# Side-chain swaps in a nanobody against D-lactate dehydratase

A binder at this site on D-lactate dehydratase from leotiomyceta faced a problem of mixed chemistry: it had to cover aromatic and aliphatic side chains, spread over helices and loops, while accommodating the charged residues among them. All structures and outcomes here were computed rather than measured, with binding predicted from a model's score for the interface.

Target sequence: MAPKILFVLTSHNKLGNLDKPTGWYLPELAHPYHVLHSKADITVASPAGGESPLDPASIEASKDDTVSQDFLKNNESVWKTTQKLDSFLGKANDFDAIFYVGGHGPMFDLVDSPTSQQLIKEFWEAGKIVSAVCHAPAVFYDVKLSDGSLLVAGKEVTAFTNEEEEQVGLTKAVPFLPEDALQKASGGKFVKTQPWGEKVVVQGKLITGQNPASATGVGEAIAKALGV

Starting nanobody: QLQLVESGGGLVQAGGSLRLSCTASGFTPVMGWFRQGPGKEREFVASINVLFALIYYADSVKGRFTISRDNAKNTLYLQMNSLKSEDTAVYYCATGRLSYDTGMKASDVDYWGKGTRVTVSS

Residues are numbered sequentially along each chain, without an antibody numbering scheme. Each step was compared with the parent, meaning the best design up to that point.

## 1. A53L/S99G

In the starting nanobody, Ala53 rested against target Ala57, and Ser99 had no consistent partner. With both swapped, predicted binding was much stronger, and the variant became the parent.

Leu53 still met target Ala57, Gly99 grazed target Gly169, and binder Asp101 gained contact with target Leu18. Leucine may have covered the helix more fully, or glycine may have let its loop settle, but neither swap was tested alone.

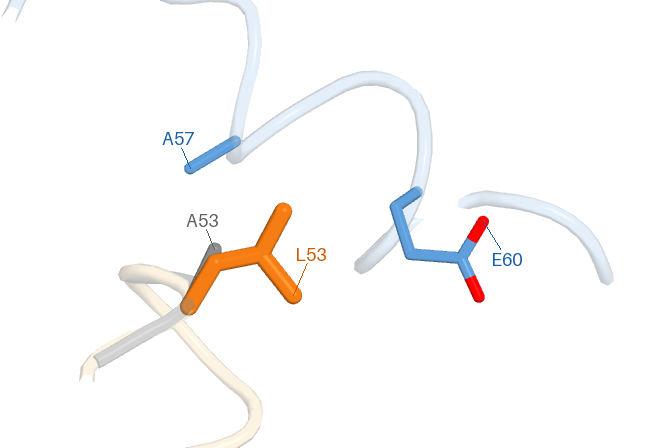
A53L beside target Ala57 and Glu60, with the old side chain gray, the new one orange and target residues blue. Dashes in these pictures mark polar contacts in a single prediction; only those that persist from model to model count as bonds in the text.

## 2. V50I/L54V

The parent's Val50 only brushed target Ala61, whereas its Leu54 lay against target Lys20 and Leu170. The variant was a poorer predicted binder and was dropped.

Ile50 remained marginal, and Val54 scarcely reached either former partner, although binder Phe52 gained target Phe160. Valine, one carbon shorter than leucine, probably left a gap.

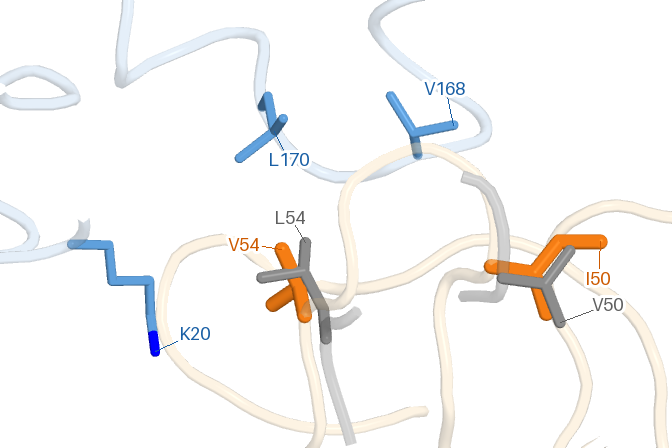
V50I/L54V with target Lys20, Val168 and Leu170.

## 3. V50I

This step changed only binder Val50, at the fringe of target Ala61. Predicted binding was essentially unchanged, so the parent stayed.

Ile50 made the same glancing contact. Its neutrality pointed to L54V as the likely cause of the loss in step 2.

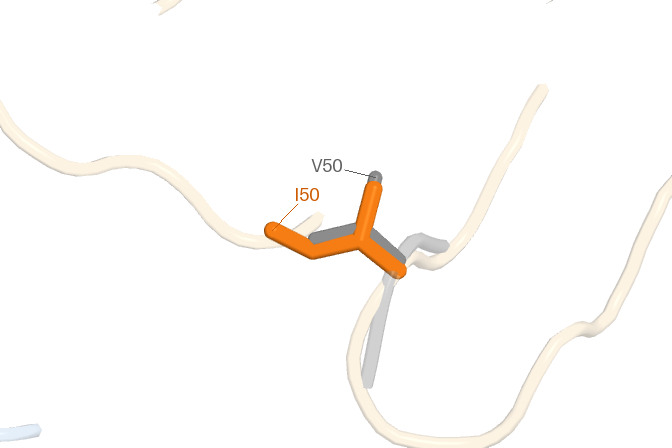
V50I, with no target residue near enough to be drawn.

## 4. N49D

Binder Asn49, which sat against target Val168, was exchanged for its acidic counterpart. The result was superior by the score and was carried forward.

Asp49 hardly touched Val168, while binder Phe52 gained contact with target Phe160. The neighbouring ring may have seated better, but the same contact had appeared in step 2, so it was at most a partial explanation.

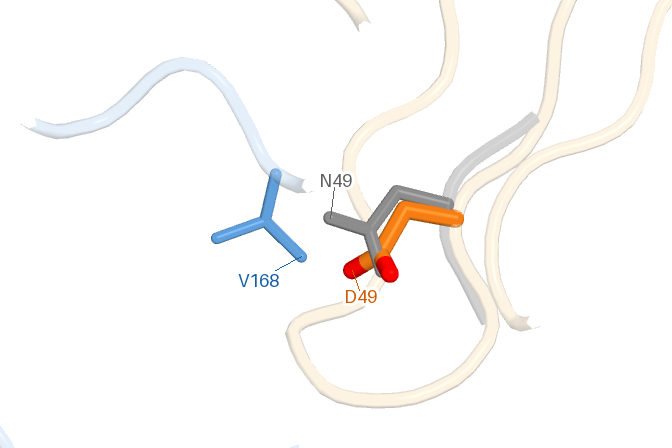
N49D beside target Val168.

## 5. L53G/Y100P

In the parent, Leu53 covered target Ala57 and Glu60, and Tyr100 spanned target Leu18, Lys172 and Ala173. Swapping both made predicted binding much weaker, and neither change was kept.

Gly53 merely skimmed target Lys20 and Ala57, and Pro100 retained only Lys172. Binder Arg97 traded contact with target Glu166 for a salt bridge to Glu163, while binder Asp101 left Leu18. Lost side-chain surface was the likely cost, perhaps compounded by altered backbone flexibility.

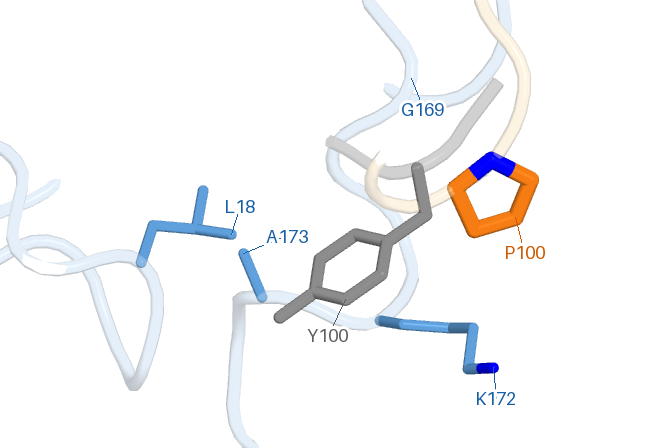
Y100P with target Leu18, Gly169, Lys172 and Ala173.

## 6. V50S

A small polar residue replaced binder Val50, which had only slight contact with target Ala61. This gave a better predicted binder, which became the parent.

Ser50 stayed peripheral, but binder Leu54 added target Val168 to its partners. Since isoleucine had changed nothing, this position apparently had little use for hydrophobic bulk, and removing the branched side chain may have eased the loop into place.

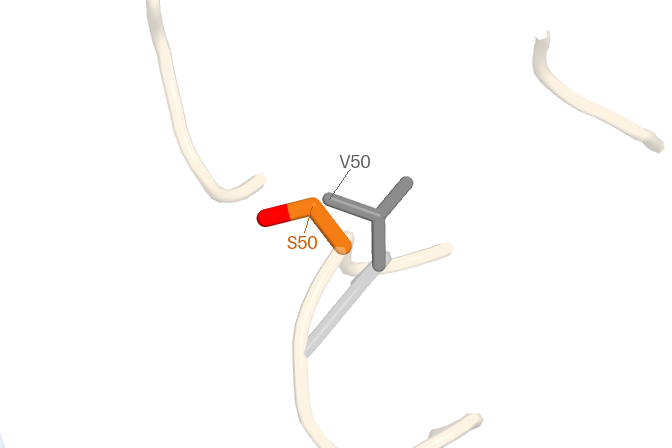
V50S, with no target residue within drawing distance.

## 7. F52I/G99D

Binder Phe52 nestled among target Tyr25, His104, Phe160 and Val168, and its backbone hydrogen-bonded to target Lys20. Binder Gly99 lightly touched target Gly169. The double swap was far inferior by the score and was discarded.

The nanobody could not be placed reliably, leaving the new contacts unknown. Isoleucine may have filled the aromatic pocket poorly, although the added charge at position 99 could also have contributed.

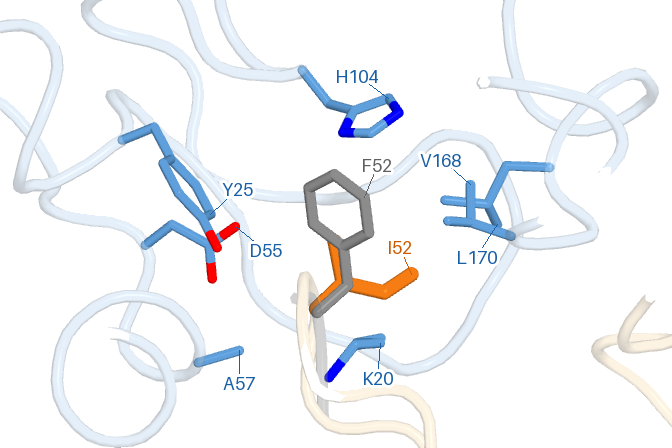
F52I with target residues including Lys20, Tyr25, His104 and Val168.

## 8. L98Q

The parent's Leu98 leaned on target Val168 and shared a backbone-to-backbone hydrogen bond with target Gln167. With glutamine there, predicted binding was weaker, so leucine was retained.

Gln98 kept both contacts and added hydrogen bonds to the target backbone at Val168 and Gly169. Binder Asp49, Leu51 and Phe52 gained target Val168, Pro212 and Leu170, respectively. However, binder Arg97 lost a salt bridge to target Glu166, and binder Leu54 and Asp101 parted from Val168 and Leu18. The new bonds probably failed to repay these losses and the cost of stripping water from an amide.

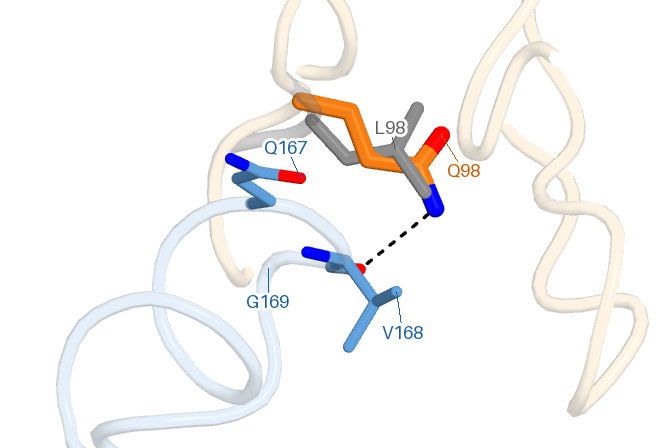
L98Q beside target Gln167, Val168 and Gly169.

## 9. F52V/G96A

These swaps removed the ring of binder Phe52 from the pocket at target Tyr25 and His104, and added a methyl group to binder Gly96, which grazed target Gln167. The variant was a much poorer predicted binder, and the parent stood.

No dependable binding geometry emerged. An underfilled pocket and crowding at position 96 were both plausible causes.

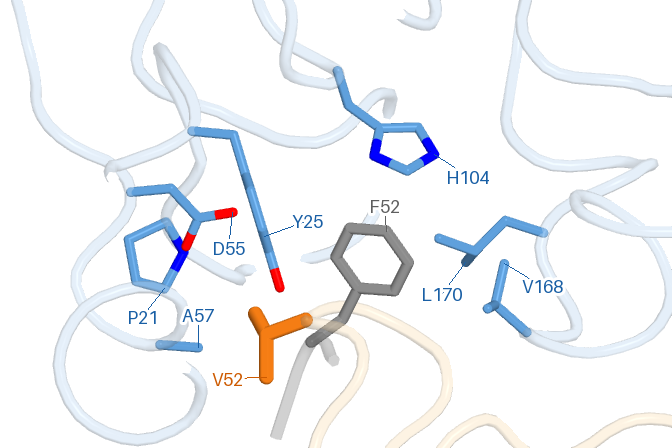
F52V with target residues including Tyr25, His104, Val168 and Leu170.

## 10. F52S/G96E

Serine replaced binder Phe52 among the target's aromatic residues, and glutamate replaced binder Gly96 at the edge of target Gln167. Predicted binding was far weaker, and the pair was rejected.

The modelled complex was too uncertain to assign contacts. Serine would have offered little nonpolar surface, while glutamate brought bulk and charge where there had been no side chain.

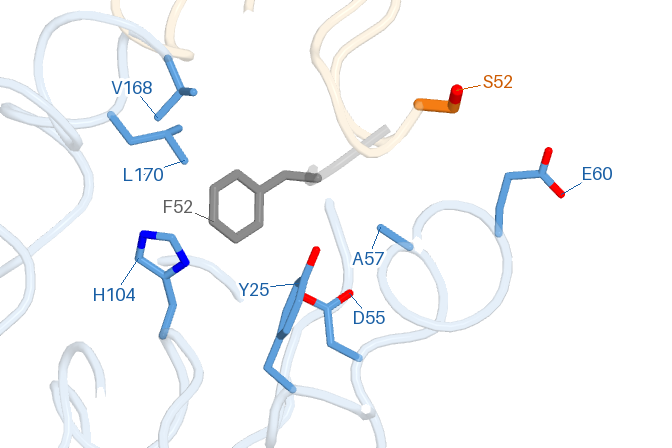
F52S laid onto the parent's pose, with target residues including Tyr25, His104 and Val168.

## 11. F52Y/G96A

Here binder Phe52, in contact with target Tyr25, His104, Phe160 and Val168, gained a hydroxyl, and binder Gly96, near target Gln167, became alanine. By the score this design was far inferior, and it was set aside.

Its position on the target was again unresolved. Keeping an aromatic ring had not sufficed, suggesting that the hydroxyl, the alanine or their combination was poorly tolerated.

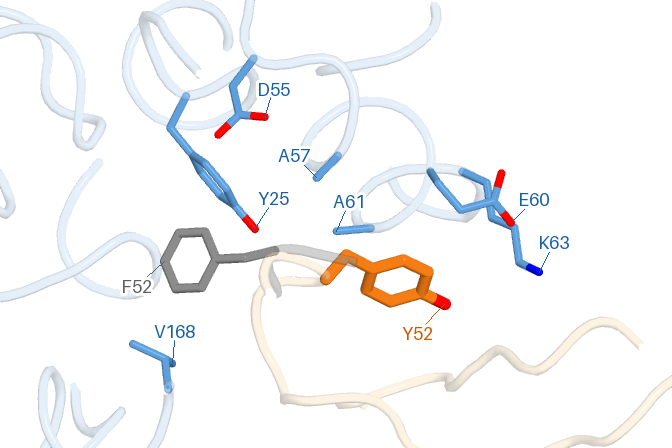
F52Y with target residues including Tyr25, Asp55, Glu60 and Val168.

## 12. F52Y/G99Q

The same swap of the binder's pocket-filling Phe52 was paired with glutamine at Gly99, which just reached target Gly169. Predicted binding was about level with that of the parent, which was kept.

Tyr52 preserved the backbone bond to target Lys20 and contacts with Tyr25, His104 and Val168, exchanging Phe160 for Leu170. Gln99 remained marginal. The pocket thus appeared to accept tyrosine, shifting suspicion for step 11 toward G96A.

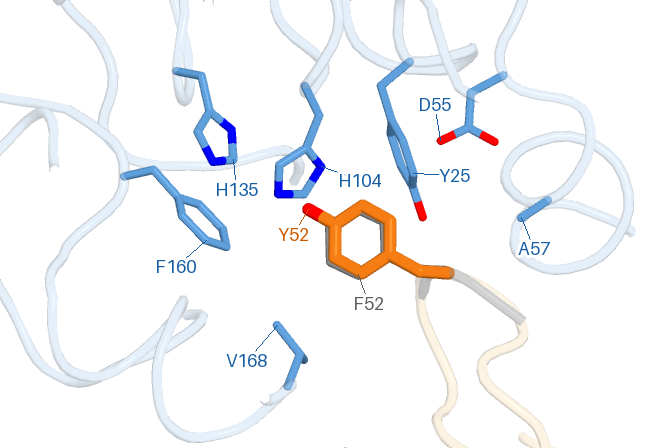
F52Y with target residues including Tyr25, His104, His135 and Phe160.

## 13. L51F/F52R

Binder Leu51 lay on target Trp196 and hydrogen-bonded through its backbone to target Tyr25, while the adjacent Phe52 occupied the pocket. Replacing both produced a far poorer predicted binder, which was not retained.

The model gave no trustworthy arrangement of the chains. Burying arginine's charge would probably have been costly, and phenylalanine may have crowded Trp196, but the effects could not be separated.

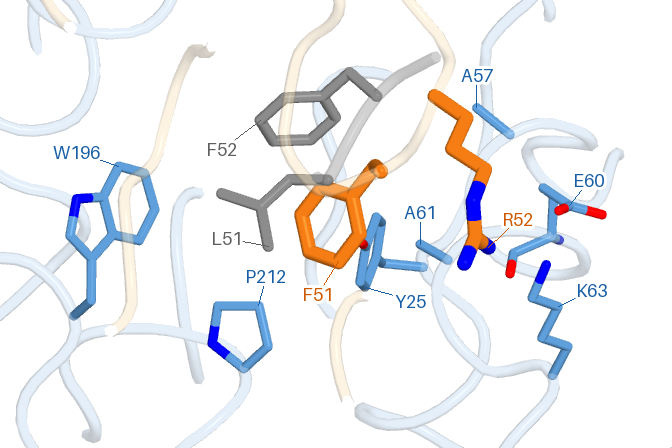
L51F/F52R laid onto the parent's pose, with target residues including Tyr25, Trp196 and Pro212.

## 14. F52Y

Binder Phe52, flanked by target Tyr25, His104, Phe160 and Val168, was now the only residue swapped. The variant was comparable by the score and did not replace the parent.

Tyr52 made the same contacts as in step 12, and binder Leu54 lost target Val168. Because tyrosine alone was neutral, G96A was the likely liability in step 11, perhaps because the loop needed glycine's small size or backbone freedom. The losses in steps 9 and 10 therefore could not be assigned to position 52 alone.

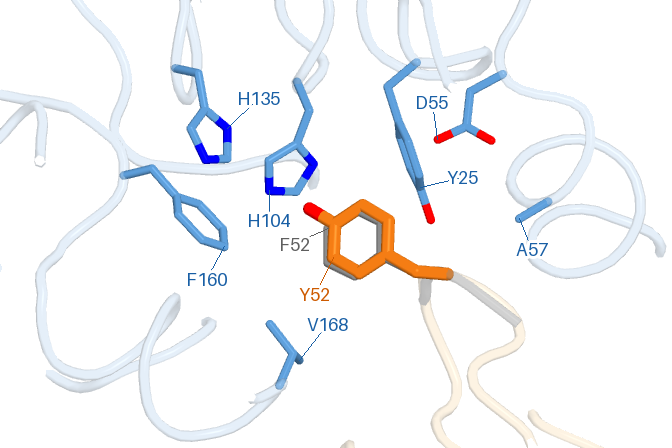
F52Y with target residues including Tyr25, His104, Phe160 and Val168.

## 15. L98M/Y100L

The parent's Leu98 engaged target Gln167 and Val168, and its Tyr100 stretched across target Leu18, Lys172 and Ala173. After these swaps predicted binding was much weaker, and the parent remained.

Met98 reproduced leucine's contacts, whereas Leu100 reached only Lys172. Binder Asp49 gained target Val168, but binder Leu54 lost it, and binder Asp101 lost Leu18. The resemblance to step 5 suggested that removing the tyrosine ring mattered most, though no variant isolated it.

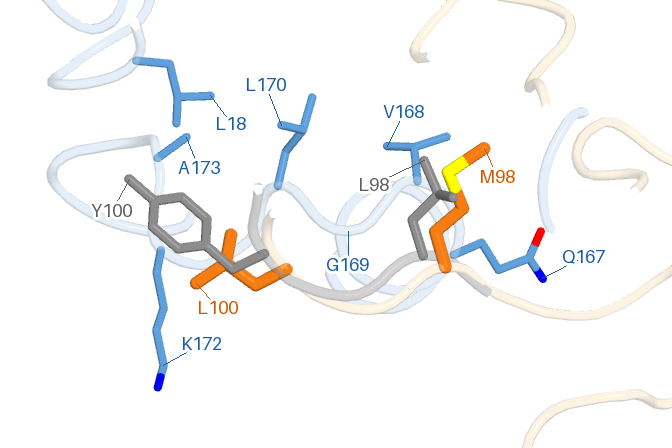
L98M/Y100L with target residues including Leu18, Val168, Lys172 and Ala173.

## The best design and what the target favored

The best design came from step 6 and carried N49D/V50S/A53L/S99G. Its interface was modelled with confidence, and its predicted binding was far stronger than that of the starting nanobody.

Final sequence: QLQLVESGGGLVQAGGSLRLSCTASGFTPVMGWFRQGPGKEREFVASIDSLFLLIYYADSVKGRFTISRDNAKNTLYLQMNSLKSEDTAVYYCATGRLGYDTGMKASDVDYWGKGTRVTVSS

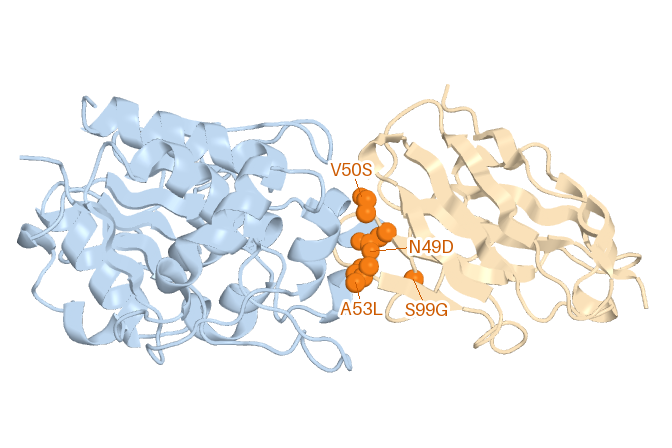
The final complex, with the target pale blue, the binder pale orange and side chains that differ from the start as orange spheres.

The predictions favored an aromatic residue, phenylalanine or tyrosine, at binder position 52, facing target Tyr25, His104 and Val168. Around it, they favored leucine at 54 to reach target Lys20 and Leu170, leucine over glutamine at 98 against target Val168, and tyrosine at 100 across target Leu18, Lys172 and Ala173. Binder Phe27, Pro29 and Leu51 covered target Trp196, and binder Arg97 paired with target Glu166, although none of these was varied alone. Elsewhere on the binder, Asp49, Ser50 and the combination of Leu53 with Gly99 were preferred.

The predictions argued against shortening binder Leu54, or accepting extra hydrogen bonds at 98 at the expense of existing contacts. On the evidence of paired swaps only, they also disfavored adding a side chain at binder Gly96 or removing the aromatic ring at position 52 or 100.